Biochemist: A helical tyrosine of the molecular chaperone Tir, from Rodentibacter, meets every CDR of this nanobody.

The target is MIKDTEFTINIKDITSILSKVEKELNVRFEKDESDYLLKINQIEESGILVSINQENAAVVFGAIIKIPDIELELINNFNAKSKLGFSVSWREDEKAIMSYYPVFLQGVSEYYVCQEMKRFIYGILSFISYLEDNGVILNEN

The starting nanobody is EVQLVESGGGVVQPGGSLRLSCVASRIIPGFNPMAWYRQTPGNQRDWLATIFGSRTKLYADSVKGRFTVSRDNAKNTVYLQMNSLRPEDTALYYCRDEDDGYWGQGTLVTVSS

Structure prediction before any mutation:
Amino acid sequence: MIKDTEFTINIKDITSILSKVEKELNVRFEKDESDYLLKINQIEESGILVSINQENAAVVFGAIIKIPDIELELINNFNAKSKLGFSVSWREDEKAIMSYYPVFLQGVSEYYVCQEMKRFIYGILSFISYLEDNGVILNEN
Amino acid sequence: EVQLVESGGGVVQPGGSLRLSCVASRIIPGFNPMAWYRQTPGNQRDWLATIFGSRTKLYADSVKGRFTVSRDNAKNTVYLQMNSLRPEDTALYYCRDEDDGYWGQGTLVTVSS
């Protein structure tokens, strides 16, 4: 049985994890209170979010890709073939494709959270490229 | 189950250029991230660049501006164009399918005067 105290990450360790991911992927997060934002290719109002949820002792990886409309079959096809373990979905009320992936900090290592953050970032970048390769025009600024 | 074969390595003088190729044994979905790494003896493999689909790319600071990753999905091939080569670029270069974790055998690049 794994003891909680051996694999519990506190909130200050999330900043350390972010720094490691920034170095390993050569990306930069912008801090906004308890949220950290990675902007994607200047797509307006879009990006990858890392949020700390203190009430649930979790770090939440999120993504928002603003787009006026999308063919739902493209989203379903990506989700069906992806090996990432999380999905993307169309939110009509937000005019956005969104993803939500919580990682609960009890019983996990810093290494695990770091790997999950990298996997989420790579997964969202892969999804964006999939849209572009299928003729979807993402926001031009 | 996927074999990756790198080629294009060789000996080049400082300031020179080289283009590496990585051919996969089966068709890899165009959205799979494909990456290049390099390794010197006694060290871990260093990440250099990743291409996501046809346009989105990430580069390590050490190679940004000098190296360009690209892919040709019709040929099932990923490329690394290396310009302005330096002696510290001497290494064994590997490609990797980041979705499945498969590695190639590597191709040797030597930069020496």

What surrounds that tyrosine?

Structural biologist: It is Tir's Y122, and binder residues P33, T50, F52 and E98 gather around it. Numbering is sequential along each chain, without an antibody scheme. Every structure and outcome here is predicted by a model rather than measured. We compare each mutant with the incumbent, the best design so far.

Biochemist: Is the S54E mutant expected to keep, gain or lose binding?

Structural biologist: Likely to keep it, so the incumbent stays. In CDR2, S54 hydrogen-bonds to Tir's D133, whereas glutamate finds no steady partner, and binder L58 also leaves Tir's L125. These losses don't explain the unchanged outcome.

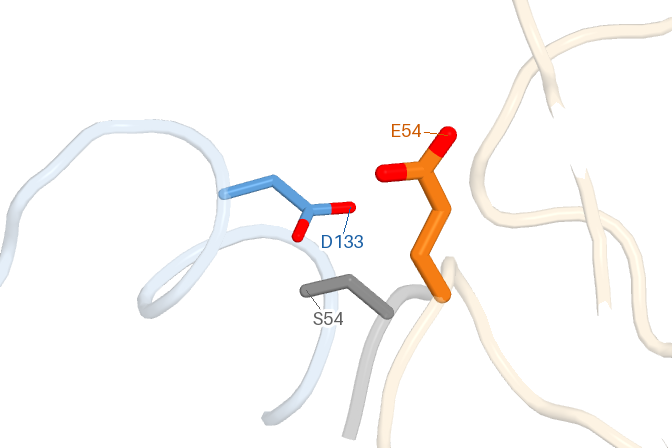
S54E beside Tir's D133, with the old side chain gray, the new one orange and target residues blue. Each close-up shows one of several predicted models, with close polar atoms joined by dashes; the text goes by what most predictions agree on, which may be fewer bonds.

Biochemist: Should E98L be avoided?

Structural biologist: Yes, predicted binding drops sharply. E98 in CDR3 rests against Tir's Y122, and with leucine the complex cannot be modelled confidently. Glutamate's charge or shape may matter in a way that a hydrophobic replacement cannot match.

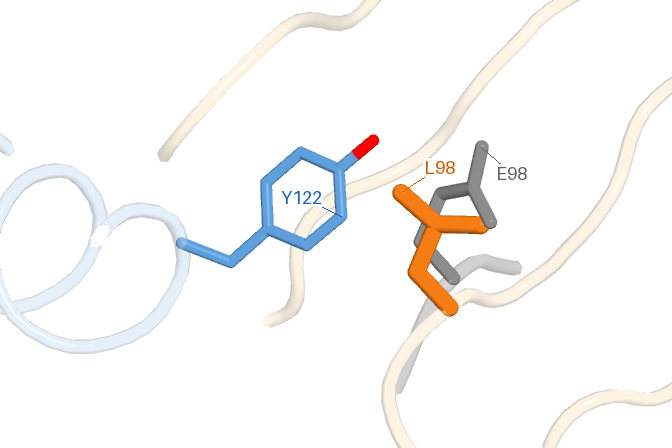
E98L with Tir's Y122.

Biochemist: Is F31Y/R55K expected to increase affinity?

Structural biologist: No; little change is expected, and neither mutation is kept. In CDR1, F31 lies against Tir's F78 and Y130, while tyrosine meets S129 and Y130, perhaps an even trade. At CDR2 position 55, lysine only grazes Tir's E132, as arginine does.

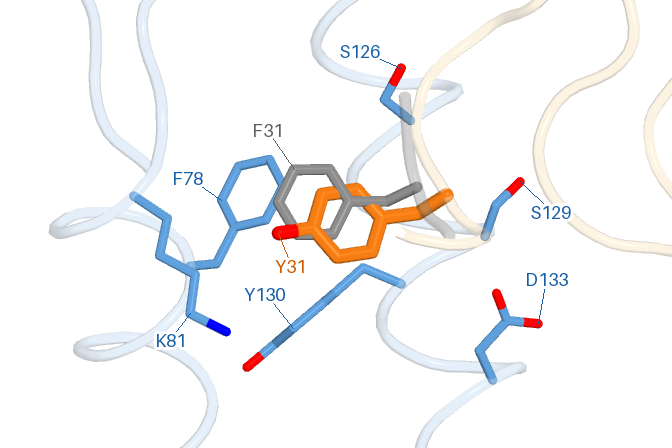
F31Y among Tir residues including F78, S129 and Y130.

Biochemist: True or false: T56I/D99Y makes the nanobody a weaker binder.

Structural biologist: True, it is predicted to be weaker. T56 in CDR2 brushes Tir's L125 and E132, and D99 in CDR3 brushes Tir's K83 and L84. The mutant has no reliable placement, and I cannot separate the mutations' effects.

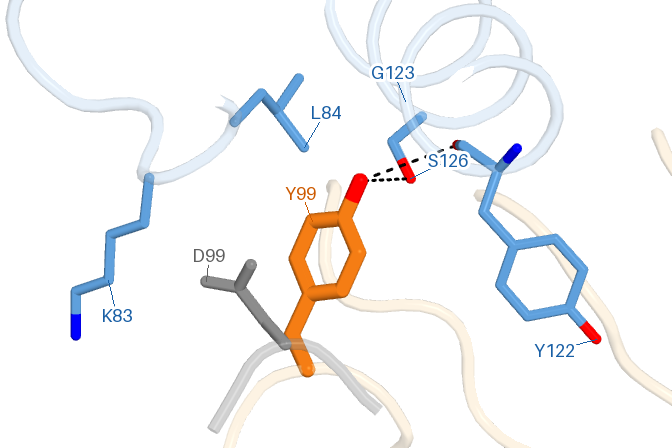
D99Y near Tir's K83, L84 and Y122.

Biochemist: Would T50V be a step backward?

Structural biologist: Yes, modelled binding worsens. T50 in CDR2 both touches and hydrogen-bonds to Tir's Y122. Valine is similar in shape but lacks the hydroxyl, so that bond probably matters, although the mutant's own contacts are uncertain.

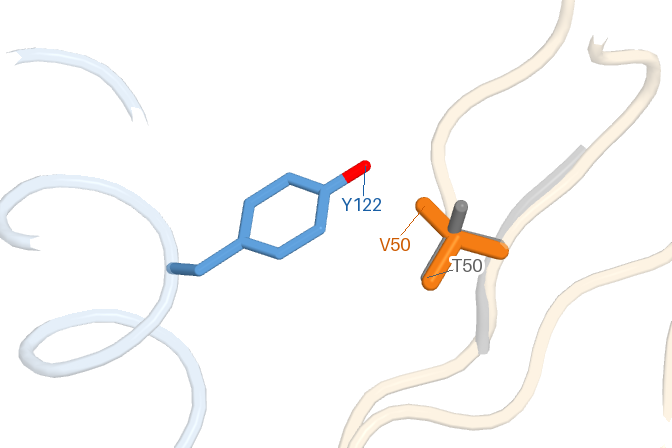
T50V beside Tir's Y122.

Biochemist: Should I expect D100Q to keep, gain or lose binding?

Structural biologist: It is likely to lose binding. D100 in CDR3 forms a salt bridge with Tir's K83. Glutamine is polar but neutral, and the mutant finds no convincing pose, which suggests that the negative charge helps hold this loop on the target.

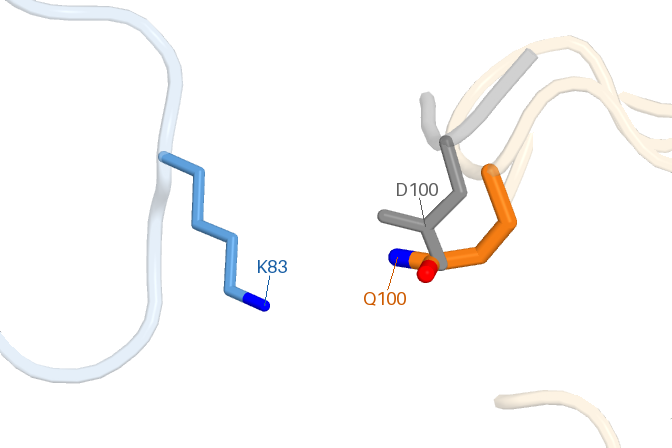
D100Q beside Tir's K83.

Biochemist: Is T56S one to avoid?

Structural biologist: Yes, computed binding drops, and the binding geometry becomes uncertain. Threonine's faint contacts with Tir's L125 and E132 hardly explain that. Serine lacks its methyl group, so perhaps bulk or branching helps here.

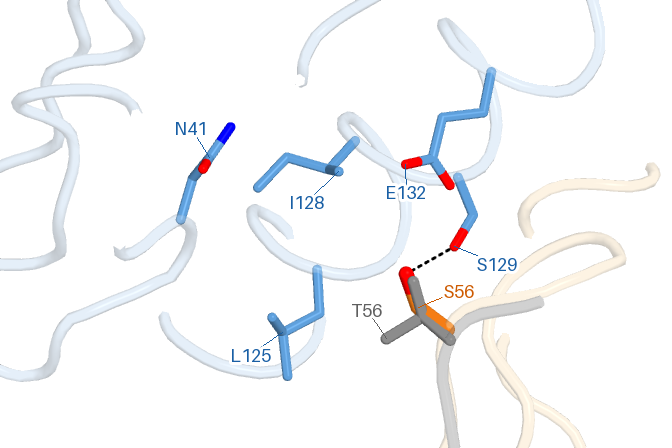
T56S near Tir's L125, I128, S129 and E132.

Biochemist: Is F31Y/G53Q expected to raise affinity?

Structural biologist: No; a large decrease is expected. In the incumbent, F31 meets Tir's F78 and Y130, and G53 in CDR2 makes a backbone hydrogen bond to Tir's S129. The mutant cannot be placed with confidence. Since F31Y is tolerated alongside R55K, suspicion falls on replacing the glycine.

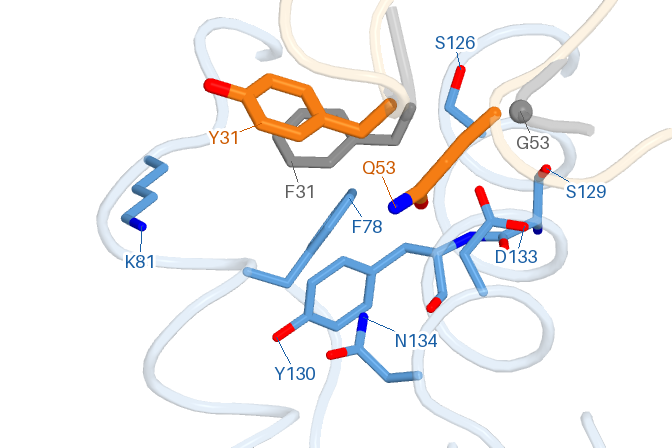
F31Y/G53Q laid onto the incumbent's pose, near Tir's F78, S129, Y130 and D133.

Biochemist: True or false: F31V/R55N weakens binding.

Structural biologist: False, it is predicted to bind more strongly and becomes the incumbent. V31 retains the packing against Tir's F78 and Y130 and adds a backbone hydrogen bond to S126. Position 55 trades a light touch on Tir's E132 for similar ones on S129 and D133, while binder S54 gains a backbone bond to D133. Smaller side chains may let the loops settle closer, but neither mutation earns the credit alone.

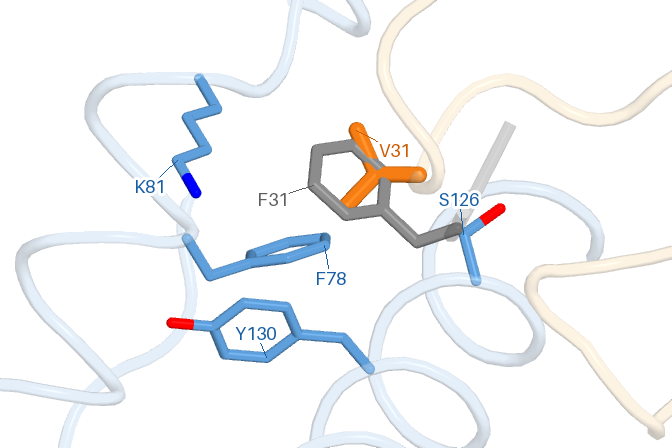
F31V with Tir's F78, K81, S126 and Y130.

Biochemist: Would T56I, on this incumbent, be a step backward?

Structural biologist: No, a predicted step forward, and it is kept. Threonine only skims Tir's N41, L125, S129 and E132, whereas isoleucine nestles against I128 and S129. A larger, branched hydrophobic side chain seems to reach the helix better. The earlier T56I/D99Y loss may therefore reflect D99Y, though the background also differs.

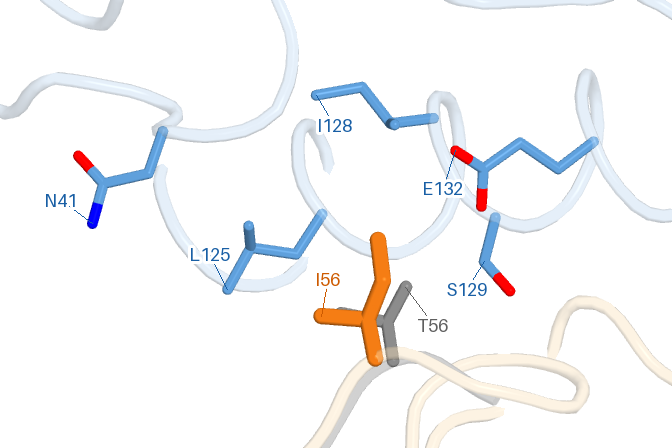
T56I among Tir's N41, L125, I128, S129 and E132.

Biochemist: Is D99S likely to keep, gain or lose binding?

Structural biologist: Likely to gain, making this mutant the incumbent. Aspartate only brushes Tir's K83 and L84, and serine has no lasting target contact. Elsewhere, binder V31 gains packing against Tir's K81, while binder G53 loses its backbone bond to S129. The benefit looks indirect, possibly through how CDR3 sits.

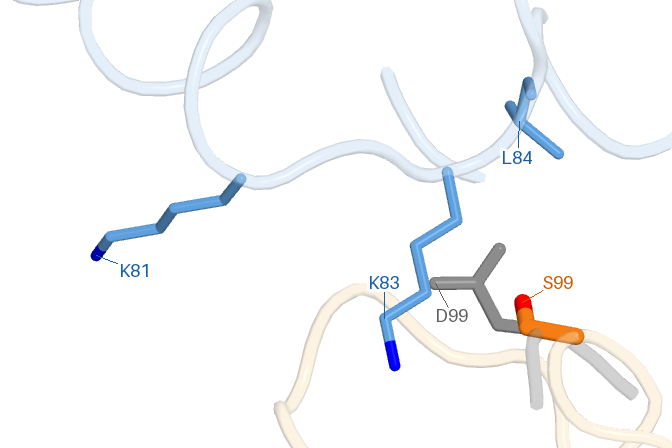
D99S near Tir's K81, K83 and L84.

Biochemist: Should F52L be avoided?

Structural biologist: Yes, predicted binding falls steeply. At this CDR2 position, leucine keeps phenylalanine's contacts with Tir's Y122, L125 and S126, and the backbone bond to S129. However, binder L58 loses Tir's V27 and L125, even as binder P33 picks up L84. The broad aromatic ring may fill this site better and support the neighbouring packing.

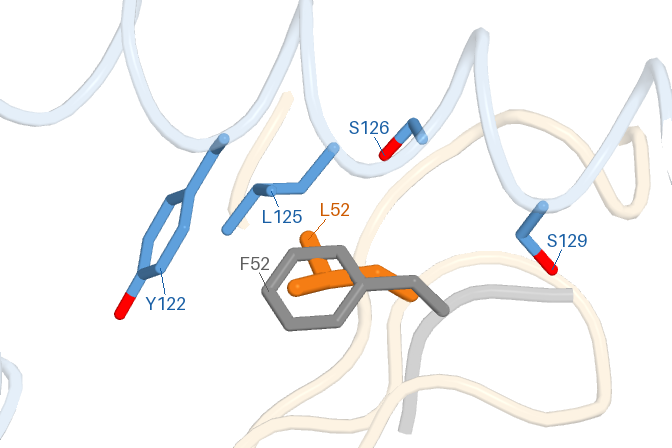
F52L with Tir's Y122, L125, S126 and S129.

Biochemist: Is S54E expected to increase the present incumbent's affinity?

Structural biologist: No; a decrease is expected. S54 now makes backbone hydrogen bonds to Tir's S129 and D133, besides its side-chain bond to D133. Glutamate scarcely reaches either residue and brings like charge near D133. The same mutation is neutral in the starting design, perhaps because serine has less to lose there.

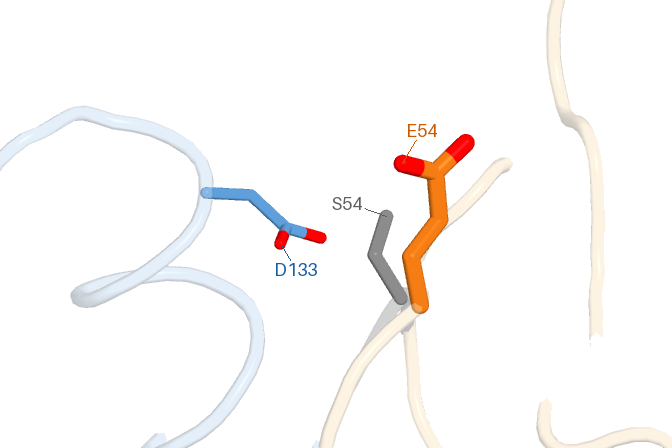
S54E next to Tir's D133.

Biochemist: True or false: V31Y/S99Y makes a weaker binder.

Structural biologist: True, much weaker by prediction. Y31 keeps Tir's F78 and Y130 but lacks valine's K81 contact and backbone bond to S126. Y99 reaches Tir's L84, where serine has no steady partner. Meanwhile, backbone bonds from binder F52 to Tir's S129 and binder S54 to Tir's D133 disappear. The added bulk may displace CDR2, though I cannot say which tyrosine is responsible.

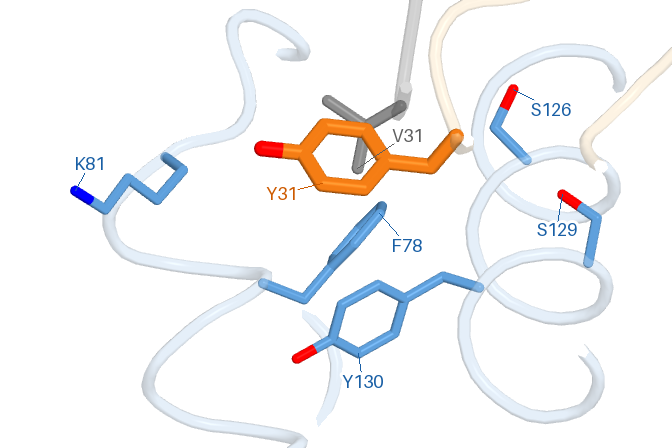
V31Y among Tir's F78, K81, S126, S129 and Y130.

Biochemist: Would G53D set the binder back?

Structural biologist: Yes, modelled binding worsens greatly. G53 now sits lightly against Tir's S129 and D133, and the mutant has no dependable pose. Aspartate could crowd the helix, repel D133 or strain a turn that suits glycine.

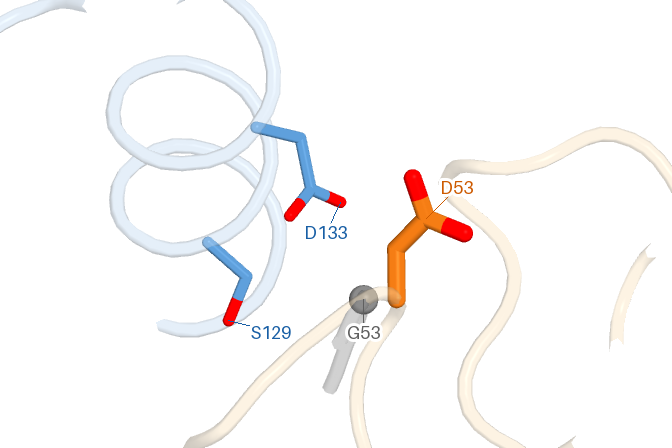
G53D beside Tir's S129 and D133.

Biochemist: And is G53Q expected to keep, gain or lose binding?

Structural biologist: Likely to lose a great deal. Glycine's light contacts with Tir's S129 and D133 again give way to an uncertain arrangement. Glutamine is neutral, so charge alone cannot explain both mutants. Limited room or a need for glycine's backbone flexibility fits better.

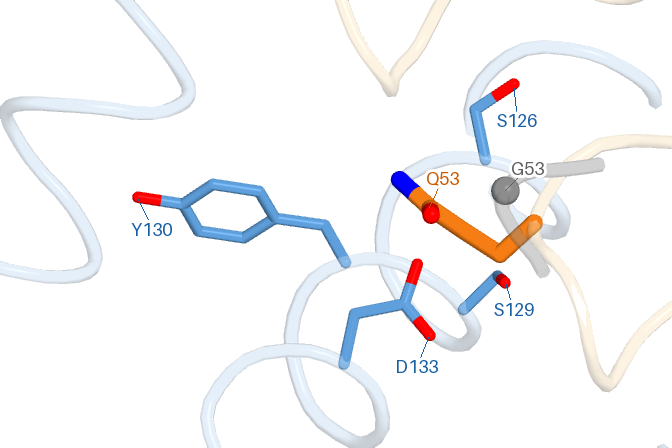
G53Q laid onto the incumbent's pose, near Tir's S126, S129, Y130 and D133.

Biochemist: Which design comes out best overall?

Structural biologist: The one carrying F31V/R55N/T56I/D99S. It is predicted to bind far better than the start, with moderate confidence in its modelled interface.

Its sequence is EVQLVESGGGVVQPGGSLRLSCVASRIIPGVNPMAWYRQTPGNQRDWLATIFGSNIKLYADSVKGRFTVSRDNAKNTVYLQMNSLRPEDTALYYCRDESDGYWGQGTLVTVSS

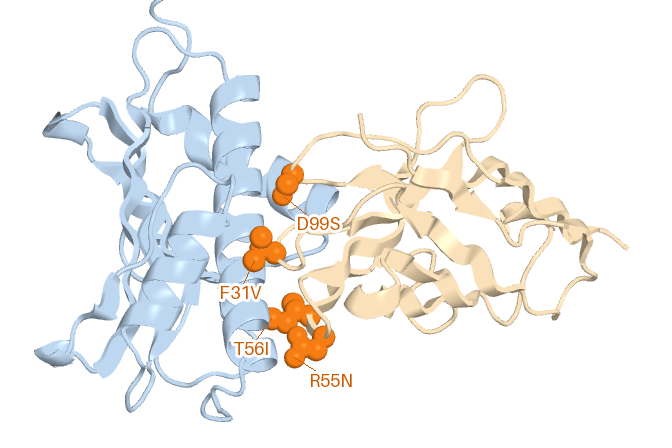
The final complex, with Tir pale blue, the nanobody pale orange and side chains that differ from the start as orange spheres.

Biochemist: What does this target want from a binder?

Structural biologist: The predictions favor surrounding Tir's Y122 with a hydroxyl at binder position 50, an aromatic ring at 52 and glutamate at 98, while a negative charge at 100 pairs with Tir's K83. Along CDR2, they favor glycine at 53, serine at 54 for bonding to Tir's S129 and D133, and a branched hydrophobic residue at 56 against Tir's L125, I128 and S129.

Binder V31 and N55 are favored as a pair. In the final model, the compact valine meets Tir's F78, K81 and Y130, and the asparagine hydrogen-bonds to S129 and E132. Serine is preferred to aspartate at 99. Binder P33 also touches Y122, and binder W47, L58, Y59 and D61 cover Tir's L25 to V27, but their preferences remain untested.

The predictions argue against replacing G53, shrinking F52 or residue 56, lengthening S54 to glutamate, and removing the hydroxyl of T50 or the charge of E98 or D100. Tyrosine at 99 also looks unfavorable, though it appears only alongside other mutations.